Q: The target is the bacterial hydrogenase maturation factor HypA: MHELALMEEVRRIALAAAAAQGARRIHAVKLSVGRLSGVDPDALAFAFEVVMAGGLSAGAQLELEVVPTVCRCAACDENFEPVDVIYACPDCGCLSAEVLAGRELELTGLEVS

The starting minibinder is: RIRIENLKLSKELVEEIFEEELKKILKELLKLAKKGISFEAAAQSFEIHYNAFEEALEELEKQ

This is the structural model for those sequences.
């Protein structure tokens, strides 16, 4: 399950970063996840609770930003949120959209002490 | 409290996640092509998804 593996990676990074600062507690983990990333936000939140339950991360909060998919139609120069994987412009039907947001899969910050 | 930024997830893990999502998207596009869109439309749509994931992976490498 990618969400569990992703959160195990997050824990390893968080512990290493905390150690580099001389910190001994992780208080918050900030993630940005796009709806196009392939990661389920609810499953990720569950994985956080399982993976972060012990040790220096016990009691840490997950701050999860879920980013909607936004496309730009080149023909209309308008943004739209696609409703399916076709990504056709709702105004003109063109299939030349550029994806502006929704691919995020980032560990954007930590709070430690 | 200390705030830490500029953290990177493993490129290999992110790449694996994106590759699996692209496979799911391709399967869905092929299903739609059988039901009414053309295969040319499915190919154009897949290219949009593929380019978006490639750009995201390139951005990860720069950081």
């Amino acid at each position: 399950m990618h969400e569990l593996a992703l959160m195990e990676e997050v824990r390893r990074i968080a512990l290493a970063a905390a150690a580099a600062q001389g910190a001994r507690r992780i208080h918050a983990v900030k993630l940005s996840v796009g709806r196009l990333s392939g990661v389920d936000p609810d499953a990720l939140a569950f994985a956080f609770e399982v993976v972060m339950a012990g040790g220096l991360s016990a009691g840490a909060q997950l701050e999860l930003e879920v980013v909607p998919t936004v496309c730009r139609c080149a023909a209309c120069d308008e943004n739209f949120e696609p409703v399916d994987v076709i990504y056709a412009c709702p105004d003109c039907g063109c299939l030349s959209a550029e994806v502006l947001a929704g691919r995020e899969l980032e560990l954007t910050g930590l709070e430690v002490s | 409290r200390i705030r830490i930024e500029n953290l990177k997830l493993s490129k290999e893990l992110v790449e694996e996640i994106f590759e699996e999502e692209l496979k799911k998207i391709l399967k869905e596009l092929l299903k739609l092509a059988k039901k009414g869109i053309s295969f040319e439309a499915a190919a154009q749509s897949f290219e949009i998804h593929y380019n978006a994931f490639e750009e995201a992976l390139e951005e990860l490498e720069k950081q």

A: Every structure and binding outcome here is computed, not measured.

Q: Binder Arg1 hydrogen-bonds to target His27 and salt-bridges Glu111, while binder Ala41 grazes target Leu95. Is R1Y/A41Y predicted to be the better binder?

A: No, predicted comparable, so the start remains the current lead. Tyr1 keeps the hydrogen bond without the salt bridge, and Tyr41 rests against target Ile86 and Leu95. Gains and losses may cancel.

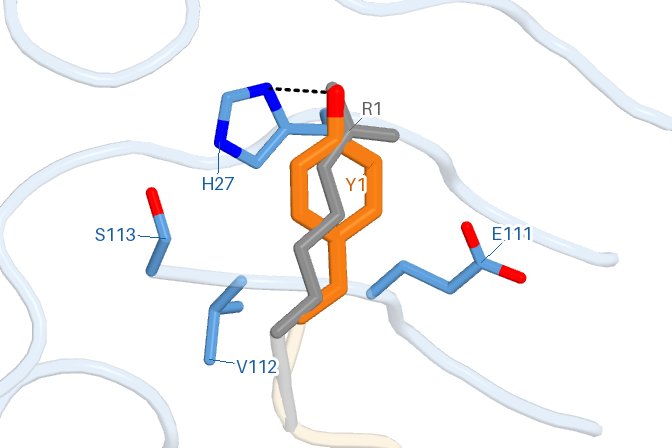
R1Y, with the old side chain gray, the new one orange, and target His27, Glu111, Val112 and Ser113 blue. Only one of the repeated predictions is pictured each time, with dashes for its possible hydrogen bonds; some don't hold up in repeat predictions, and the text doesn't count them.

Q: Binder Ile37 skims target Ile86, and binder Ala52 meets target Val99 and Arg103. Is R1T/I37L/A52Y expected to keep, gain or lose binding?

A: Likely to lose it. Thr1 gives up target His27, Leu37 contacts Ile86, and Tyr52 adds Leu36 and Gly102. The tyrosine may crowd the binder's second helix, though no substitution is isolated.

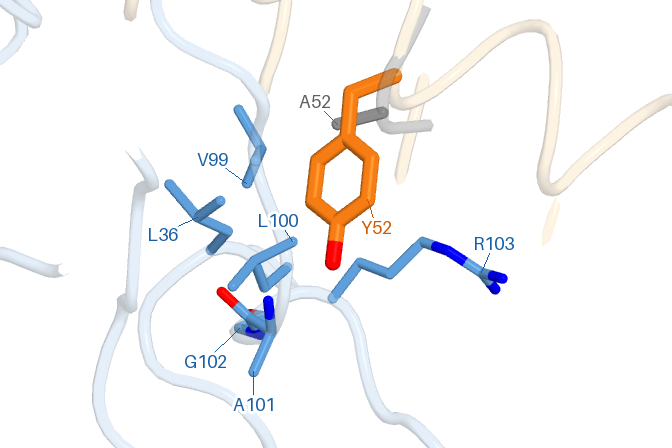
A52Y beside target Leu36, Val99, Gly102 and Arg103.

Q: Binder Lys8 brushes target Ile13, Glu20 touches target His2, and Leu29 lies against target Val85 and Ile86. What's the verdict on K8N/E20W/L29I?

A: Indifferent: no real predicted change. Each replacement keeps the same partners, and isoleucine plausibly supplies the same hydrophobic bulk as leucine.

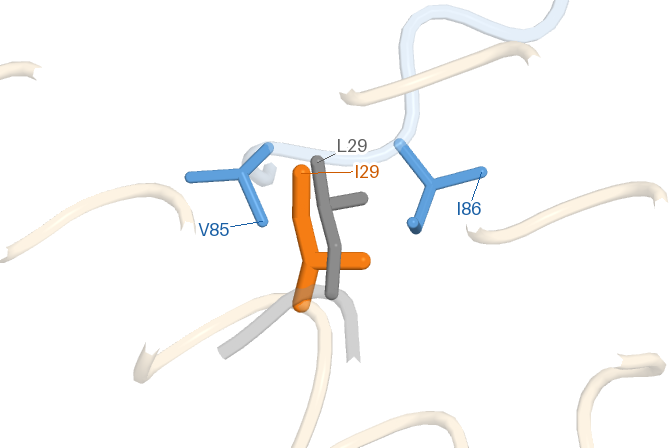
L29I beside target Val85 and Ile86.

Q: Binder Ile17 nestles among target His2, Val39 and Leu105, and binder Glu55 hardly reaches target Arg103. Is I17M/L29V/E55Q predicted to bind better?

A: No, predicted worse. Met17 exchanges target Val39 for Leu6, Val29 loses target Ile86, and Gln55 has no lasting partner. The binder's first helix may fit less snugly.

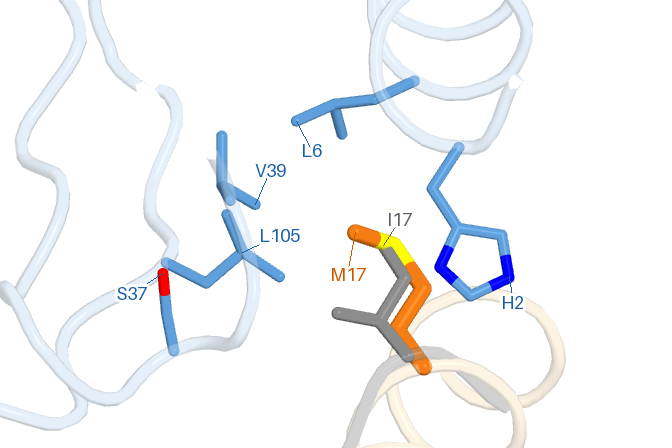
I17M among target His2, Leu6, Val39 and Leu105.

Q: Binder Leu13 sits against Ala5, Leu6 and Glu9 on a target helix. Should K8Q/L13Y keep, gain or lose binding?

A: A loss is predicted. Gln8 stays peripheral. Tyr13 hydrogen-bonds to the target's Leu6 backbone, but both it and binder Ser10 lose target Glu9, suggesting the ring is too bulky here.

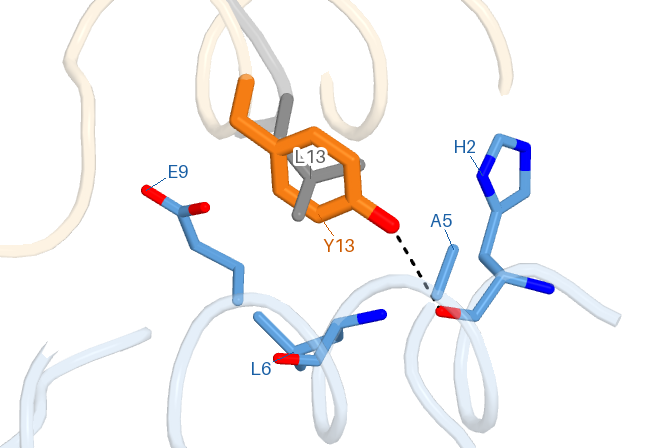
L13Y beside target Ala5, Leu6 and Glu9.

Q: Binder Glu21 touches target Gly38, and binder Phe53 touches target Leu36. What's the verdict on E21N/F53V?

A: Favorable: stronger predicted binding, making this the current lead. Asn21 hydrogen-bonds to the target's Leu36 backbone and lies against Ser37 and Gly38. Val53 makes no stable contact, while binder Phe18 picks up Leu36. A short amide, able to donate a hydrogen bond, may suit this backbone better than glutamate, though either substitution could be responsible.

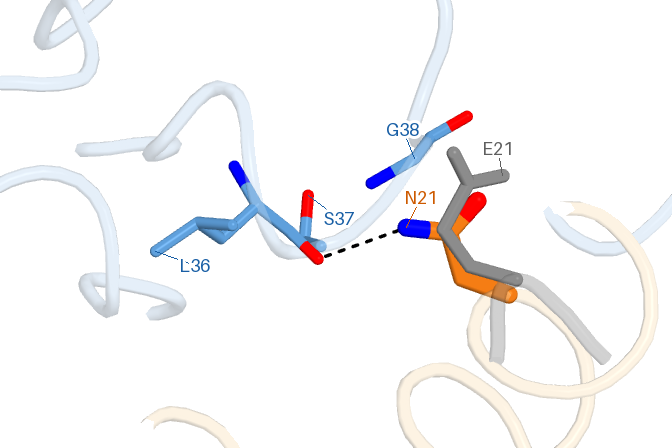
E21N beside target Leu36, Ser37 and Gly38.

Q: Binder Ile2 contacts target Gln21 and pairs backbones with Val112. Binder Glu15 has no regular partner, and Glu16 now only grazes target His2. Is I2H/E15K/E16N predicted to bind better?

A: Yes, predicted better, and all three join the current lead. Binder His2 keeps the strand pairing, rests on Val112 and hydrogen-bonds to Gln21. That polar match may help, but Lys15 and Asn16, despite adding no contacts, could contribute by removing negative charge.

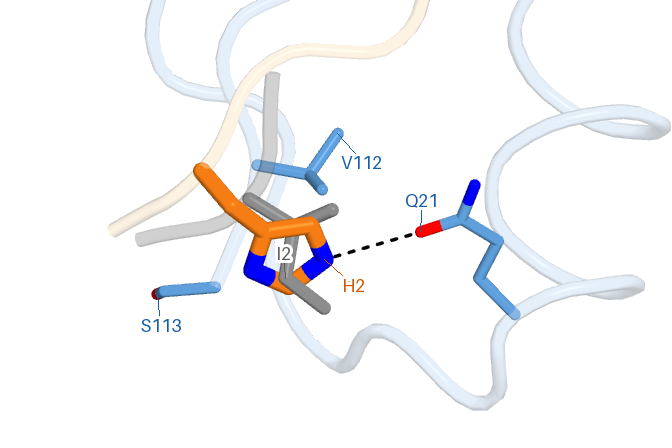
I2H beside target Gln21, Val112 and Ser113.

Q: Binder His49 hydrogen-bonds to the target's Val85 backbone and leans on Tyr87, while binder Glu59 has no consistent contact. Is N16E/H49N/E59D expected to keep, gain or lose binding?

A: Likely to lose it. Asn49 hydrogen-bonds to Tyr87 but loses Val85, and Glu16 and Asp59 add no contacts. Asparagine may be too small to span both target residues.

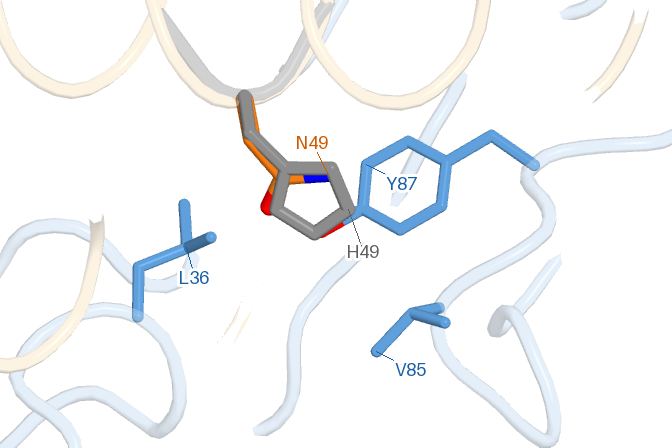
H49N beside target Leu36, Val85 and Tyr87.

Q: Binder Glu20 and Gln44 touch target His2 and Leu95 respectively, and binder Glu55 now salt-bridges target Arg103. What's the verdict on E20D/Q44E/E55Q?

A: Indifferent: predicted binding hardly moves. Asp20 hydrogen-bonds to target His2, Glu44 keeps Leu95, and Gln55 touches Arg103 without the charge pairing. That bridge may be worth little.

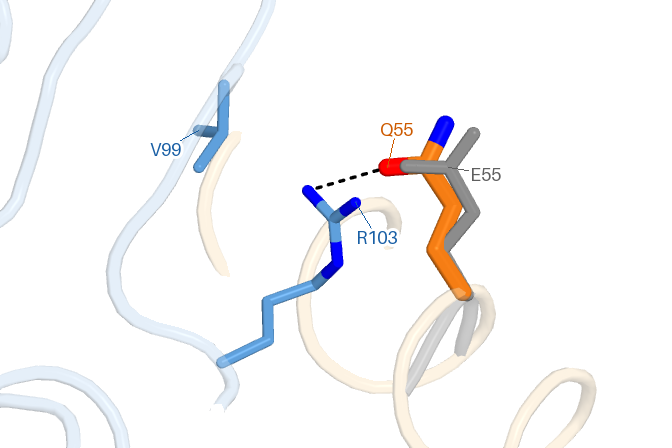
E55Q beside target Val99 and Arg103.

Q: Binder Asn21 holds the target's Leu36 backbone, Leu29 covers target Val85, and Ile37 skims target Ile86. Is N21I/L29G/I37W predicted to bind better?

A: No, predicted far worse. Trp37 reaches Ile86, but Ile21 loses the hydrogen bond and Gly29 loses Val85. Both losses could matter, and glycine may also destabilize the first helix.

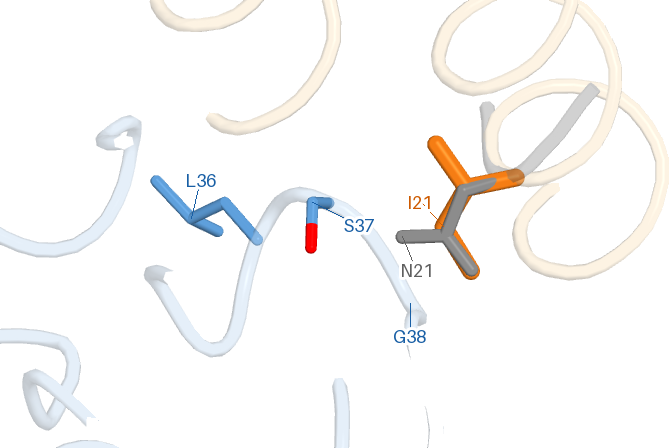
N21I beside target Leu36, Ser37 and Gly38.

Q: Binder Phe18 fits among target Leu36, Ser37, Arg103 and Leu105, while binder Arg1 and Glu55 engage target His27 and Arg103 respectively. Should R1V/F18R/E55K keep, gain or lose binding?

A: It is expected to lose binding. Arg18 has only a hydrogen bond to the Arg103 backbone, Val1 loses His27, and Lys55 turns to target Glu98. Lost aromatic packing is a plausible cause, though not an isolated one.

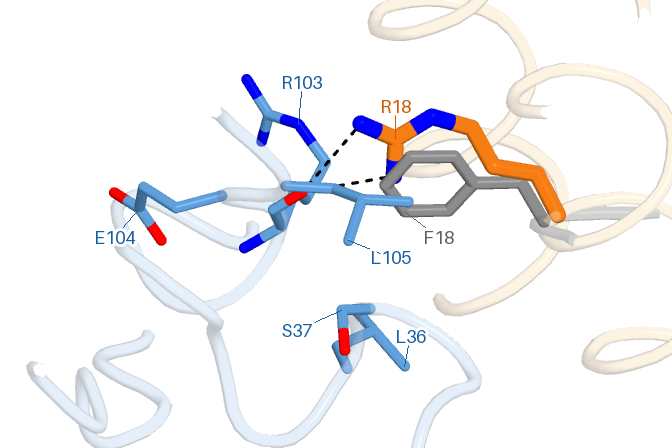
F18R among target Leu36, Ser37, Arg103 and Leu105.

Q: Binder Glu28 rests on target Val85, and Ala41 just reaches target Leu95. What's the verdict on E28R/A41I?

A: Indifferent: similar predicted binding. Arg28 adds a salt bridge to target Asp84. Ile41 meets target Ile86 as binder Ser45 lets go of it, perhaps offsetting the gains.

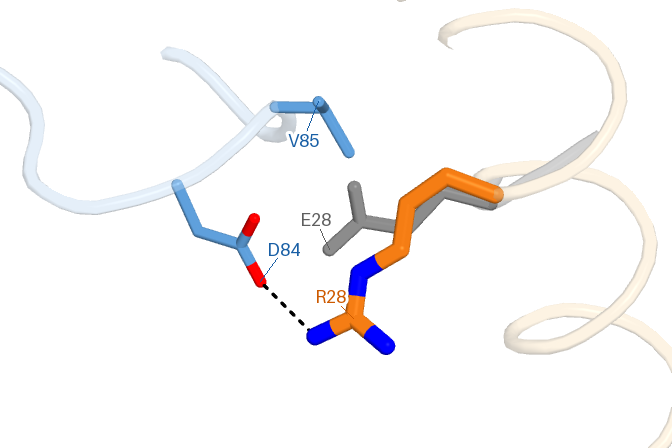
E28R beside target Asp84 and Val85.

Q: Binder Leu32 presses against target Ile86, and binder Glu59 remains unengaged. Is L32Y/E59R predicted to bind better?

A: No, predicted worse. Tyr32 spreads over target Asp84, Val85 and Ile86, while Arg59 pairs with target Glu106 but approaches the positive Arg103. Repulsion or crowding of the target loop may outweigh the added contacts.

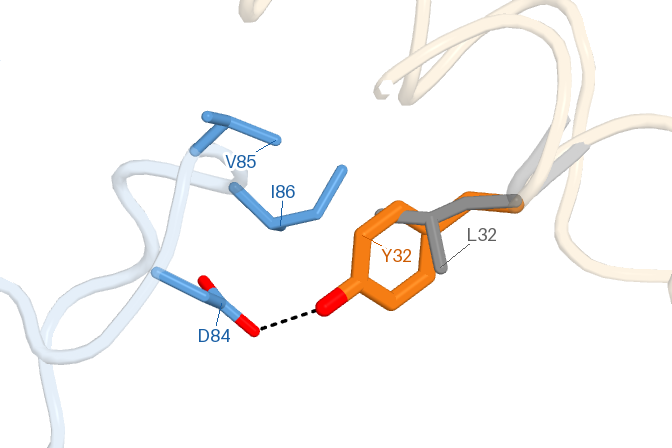
L32Y beside target Asp84, Val85 and Ile86.

Q: With binder Glu20 against target His2 and Ile37 brushing target Ile86, is E20D/I37V expected to keep, gain or lose binding?

A: Likely to keep it. Asp20 again hydrogen-bonds to that histidine, and Val37 stays marginal. Competition from water may limit the bond's value.

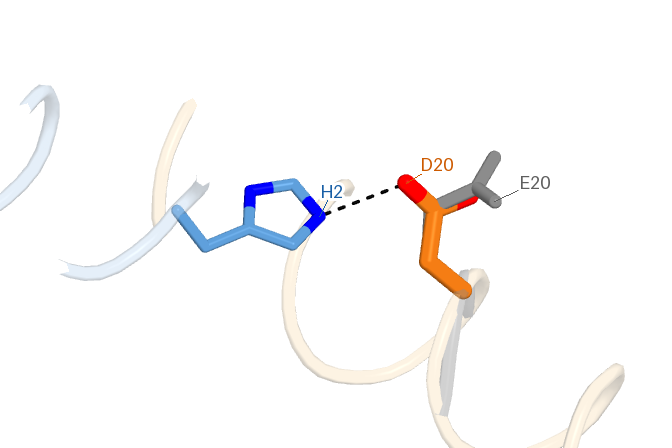
E20D beside target His2.

Q: Binder Ala43 has no settled contact, Gln44 touches target Leu95, and Glu55 pairs with target Arg103. What's the verdict on A43R/Q44E/E55K?

A: Indifferent: no real change is predicted. Arg43 finds no partner, Glu44 retains Leu95, and Lys55 lies against Arg103 despite their like charges. The salt bridge again seems dispensable.

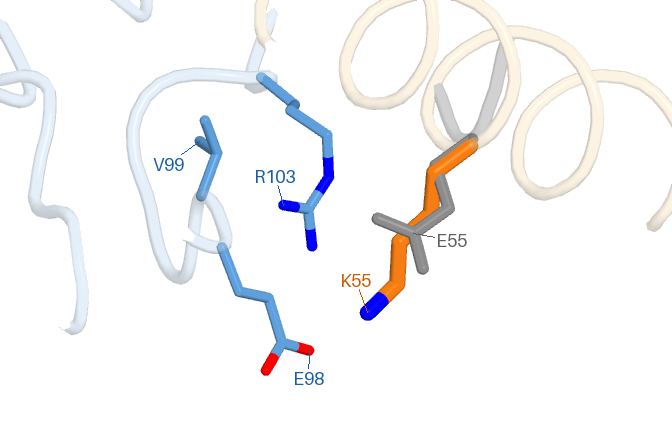
E55K beside target Glu98, Val99 and Arg103.

Q: Binder Val14, Ala52 and Ala56 meet target Leu105, Val99 and Arg103 respectively. Is V14W/A52W/A56D predicted to bind better?

A: No, predicted far worse. Trp14 keeps Leu105, Trp52 extends to target Leu36, Tyr87 and Ala97, and Asp56 salt-bridges Arg103. However, binder Phe18 loses Leu36 and Arg103. The large rings may disrupt existing packing, which would also fit the design carrying A52Y.

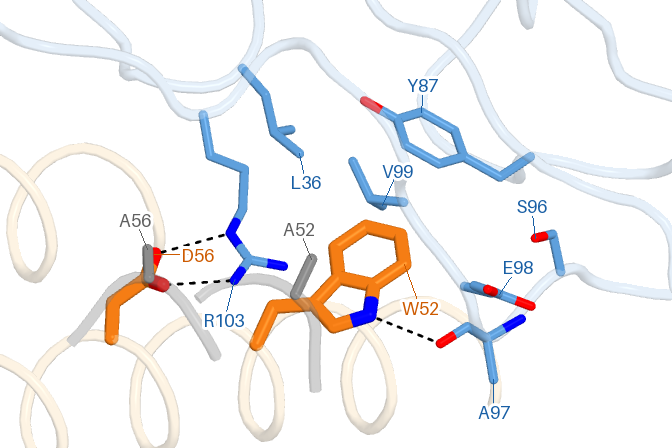
A52W/A56D among target Leu36, Tyr87, Ala97, Val99 and Arg103.

Q: Binder Ile37 scarcely meets target Ile86, and binder Glu40 lacks a stable partner. Should I37V/E40D keep, gain or lose binding?

A: It is predicted to keep it. Val37 and Asp40 are just as uninvolved, so these conservative substitutions probably disturb little.

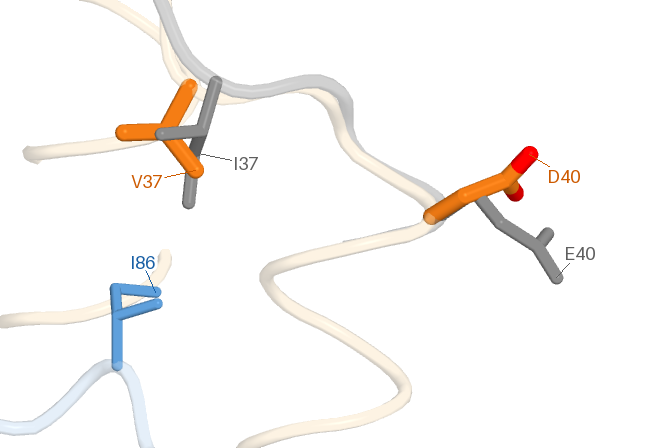
I37V/E40D with target Ile86.

Q: Binder Ala41 lies at the edge of target Leu95, with Glu55 bridging to target Arg103. What's the verdict on A41I/E55K?

A: Indifferent: comparable predicted binding. Ile41 contacts target Ile86 and Leu95, and Lys55 stays beside Arg103 without the bridge. Both positions appear tolerant.

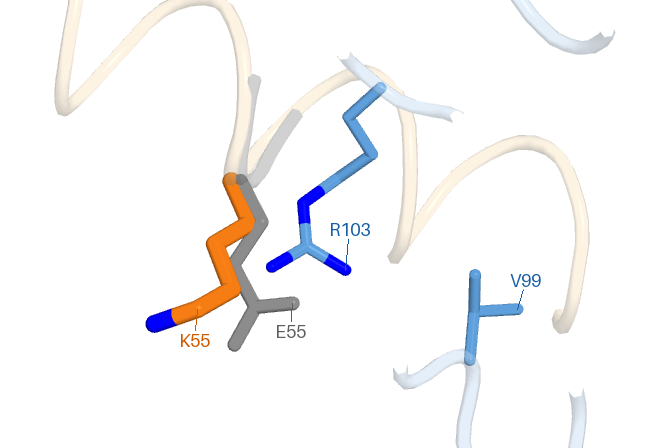
E55K beside target Val99 and Arg103.

Q: Which design comes out best overall?

A: The one carrying I2H/E15K/E16N/E21N/F53V, predicted to bind far better than the start, with a confidently modelled interface: RHRIENLKLSKELVKNIFEENLKKILKELLKLAKKGISFEAAAQSFEIHYNAVEEALEELEKQ

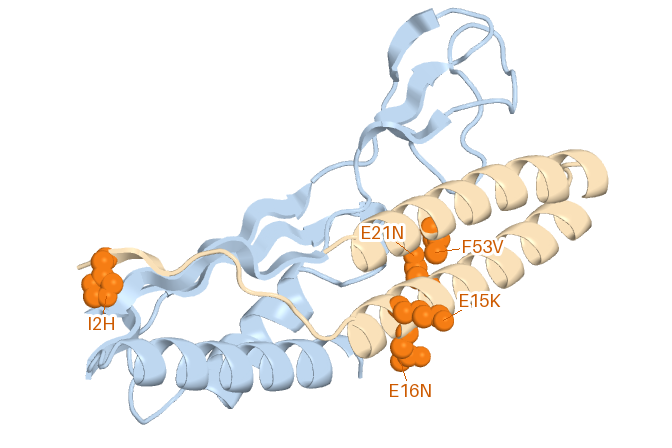
The final complex, with the target pale blue, the binder pale orange, and side chains that differ from the start as orange spheres.

Q: What does HypA want from a binder?

A: The predictions favor a binder strand that pairs with target Leu110 and Val112, with histidine at position 2 reaching target Gln21. Hydrophobic binder residues Ile4, Leu7, Leu9, Leu13, Ile17 and Phe18 cover the target's N-terminal helix and C-terminal strand. Binder Asn21 and His49 supply hydrogen bonds to the target backbone, while medium aliphatic side chains at 29 and 32 suit target Val85 and Ile86.

Because the substitutions come in groups, single-position advice is inference. The predictions lean against large rings at binder positions 13, 32 and 52, arginine at 18, and shrinking 29 or 49, and they show little reward for extra salt bridges. They favor keeping position 52 small and preserving the hydrophobic packing and backbone hydrogen bonds.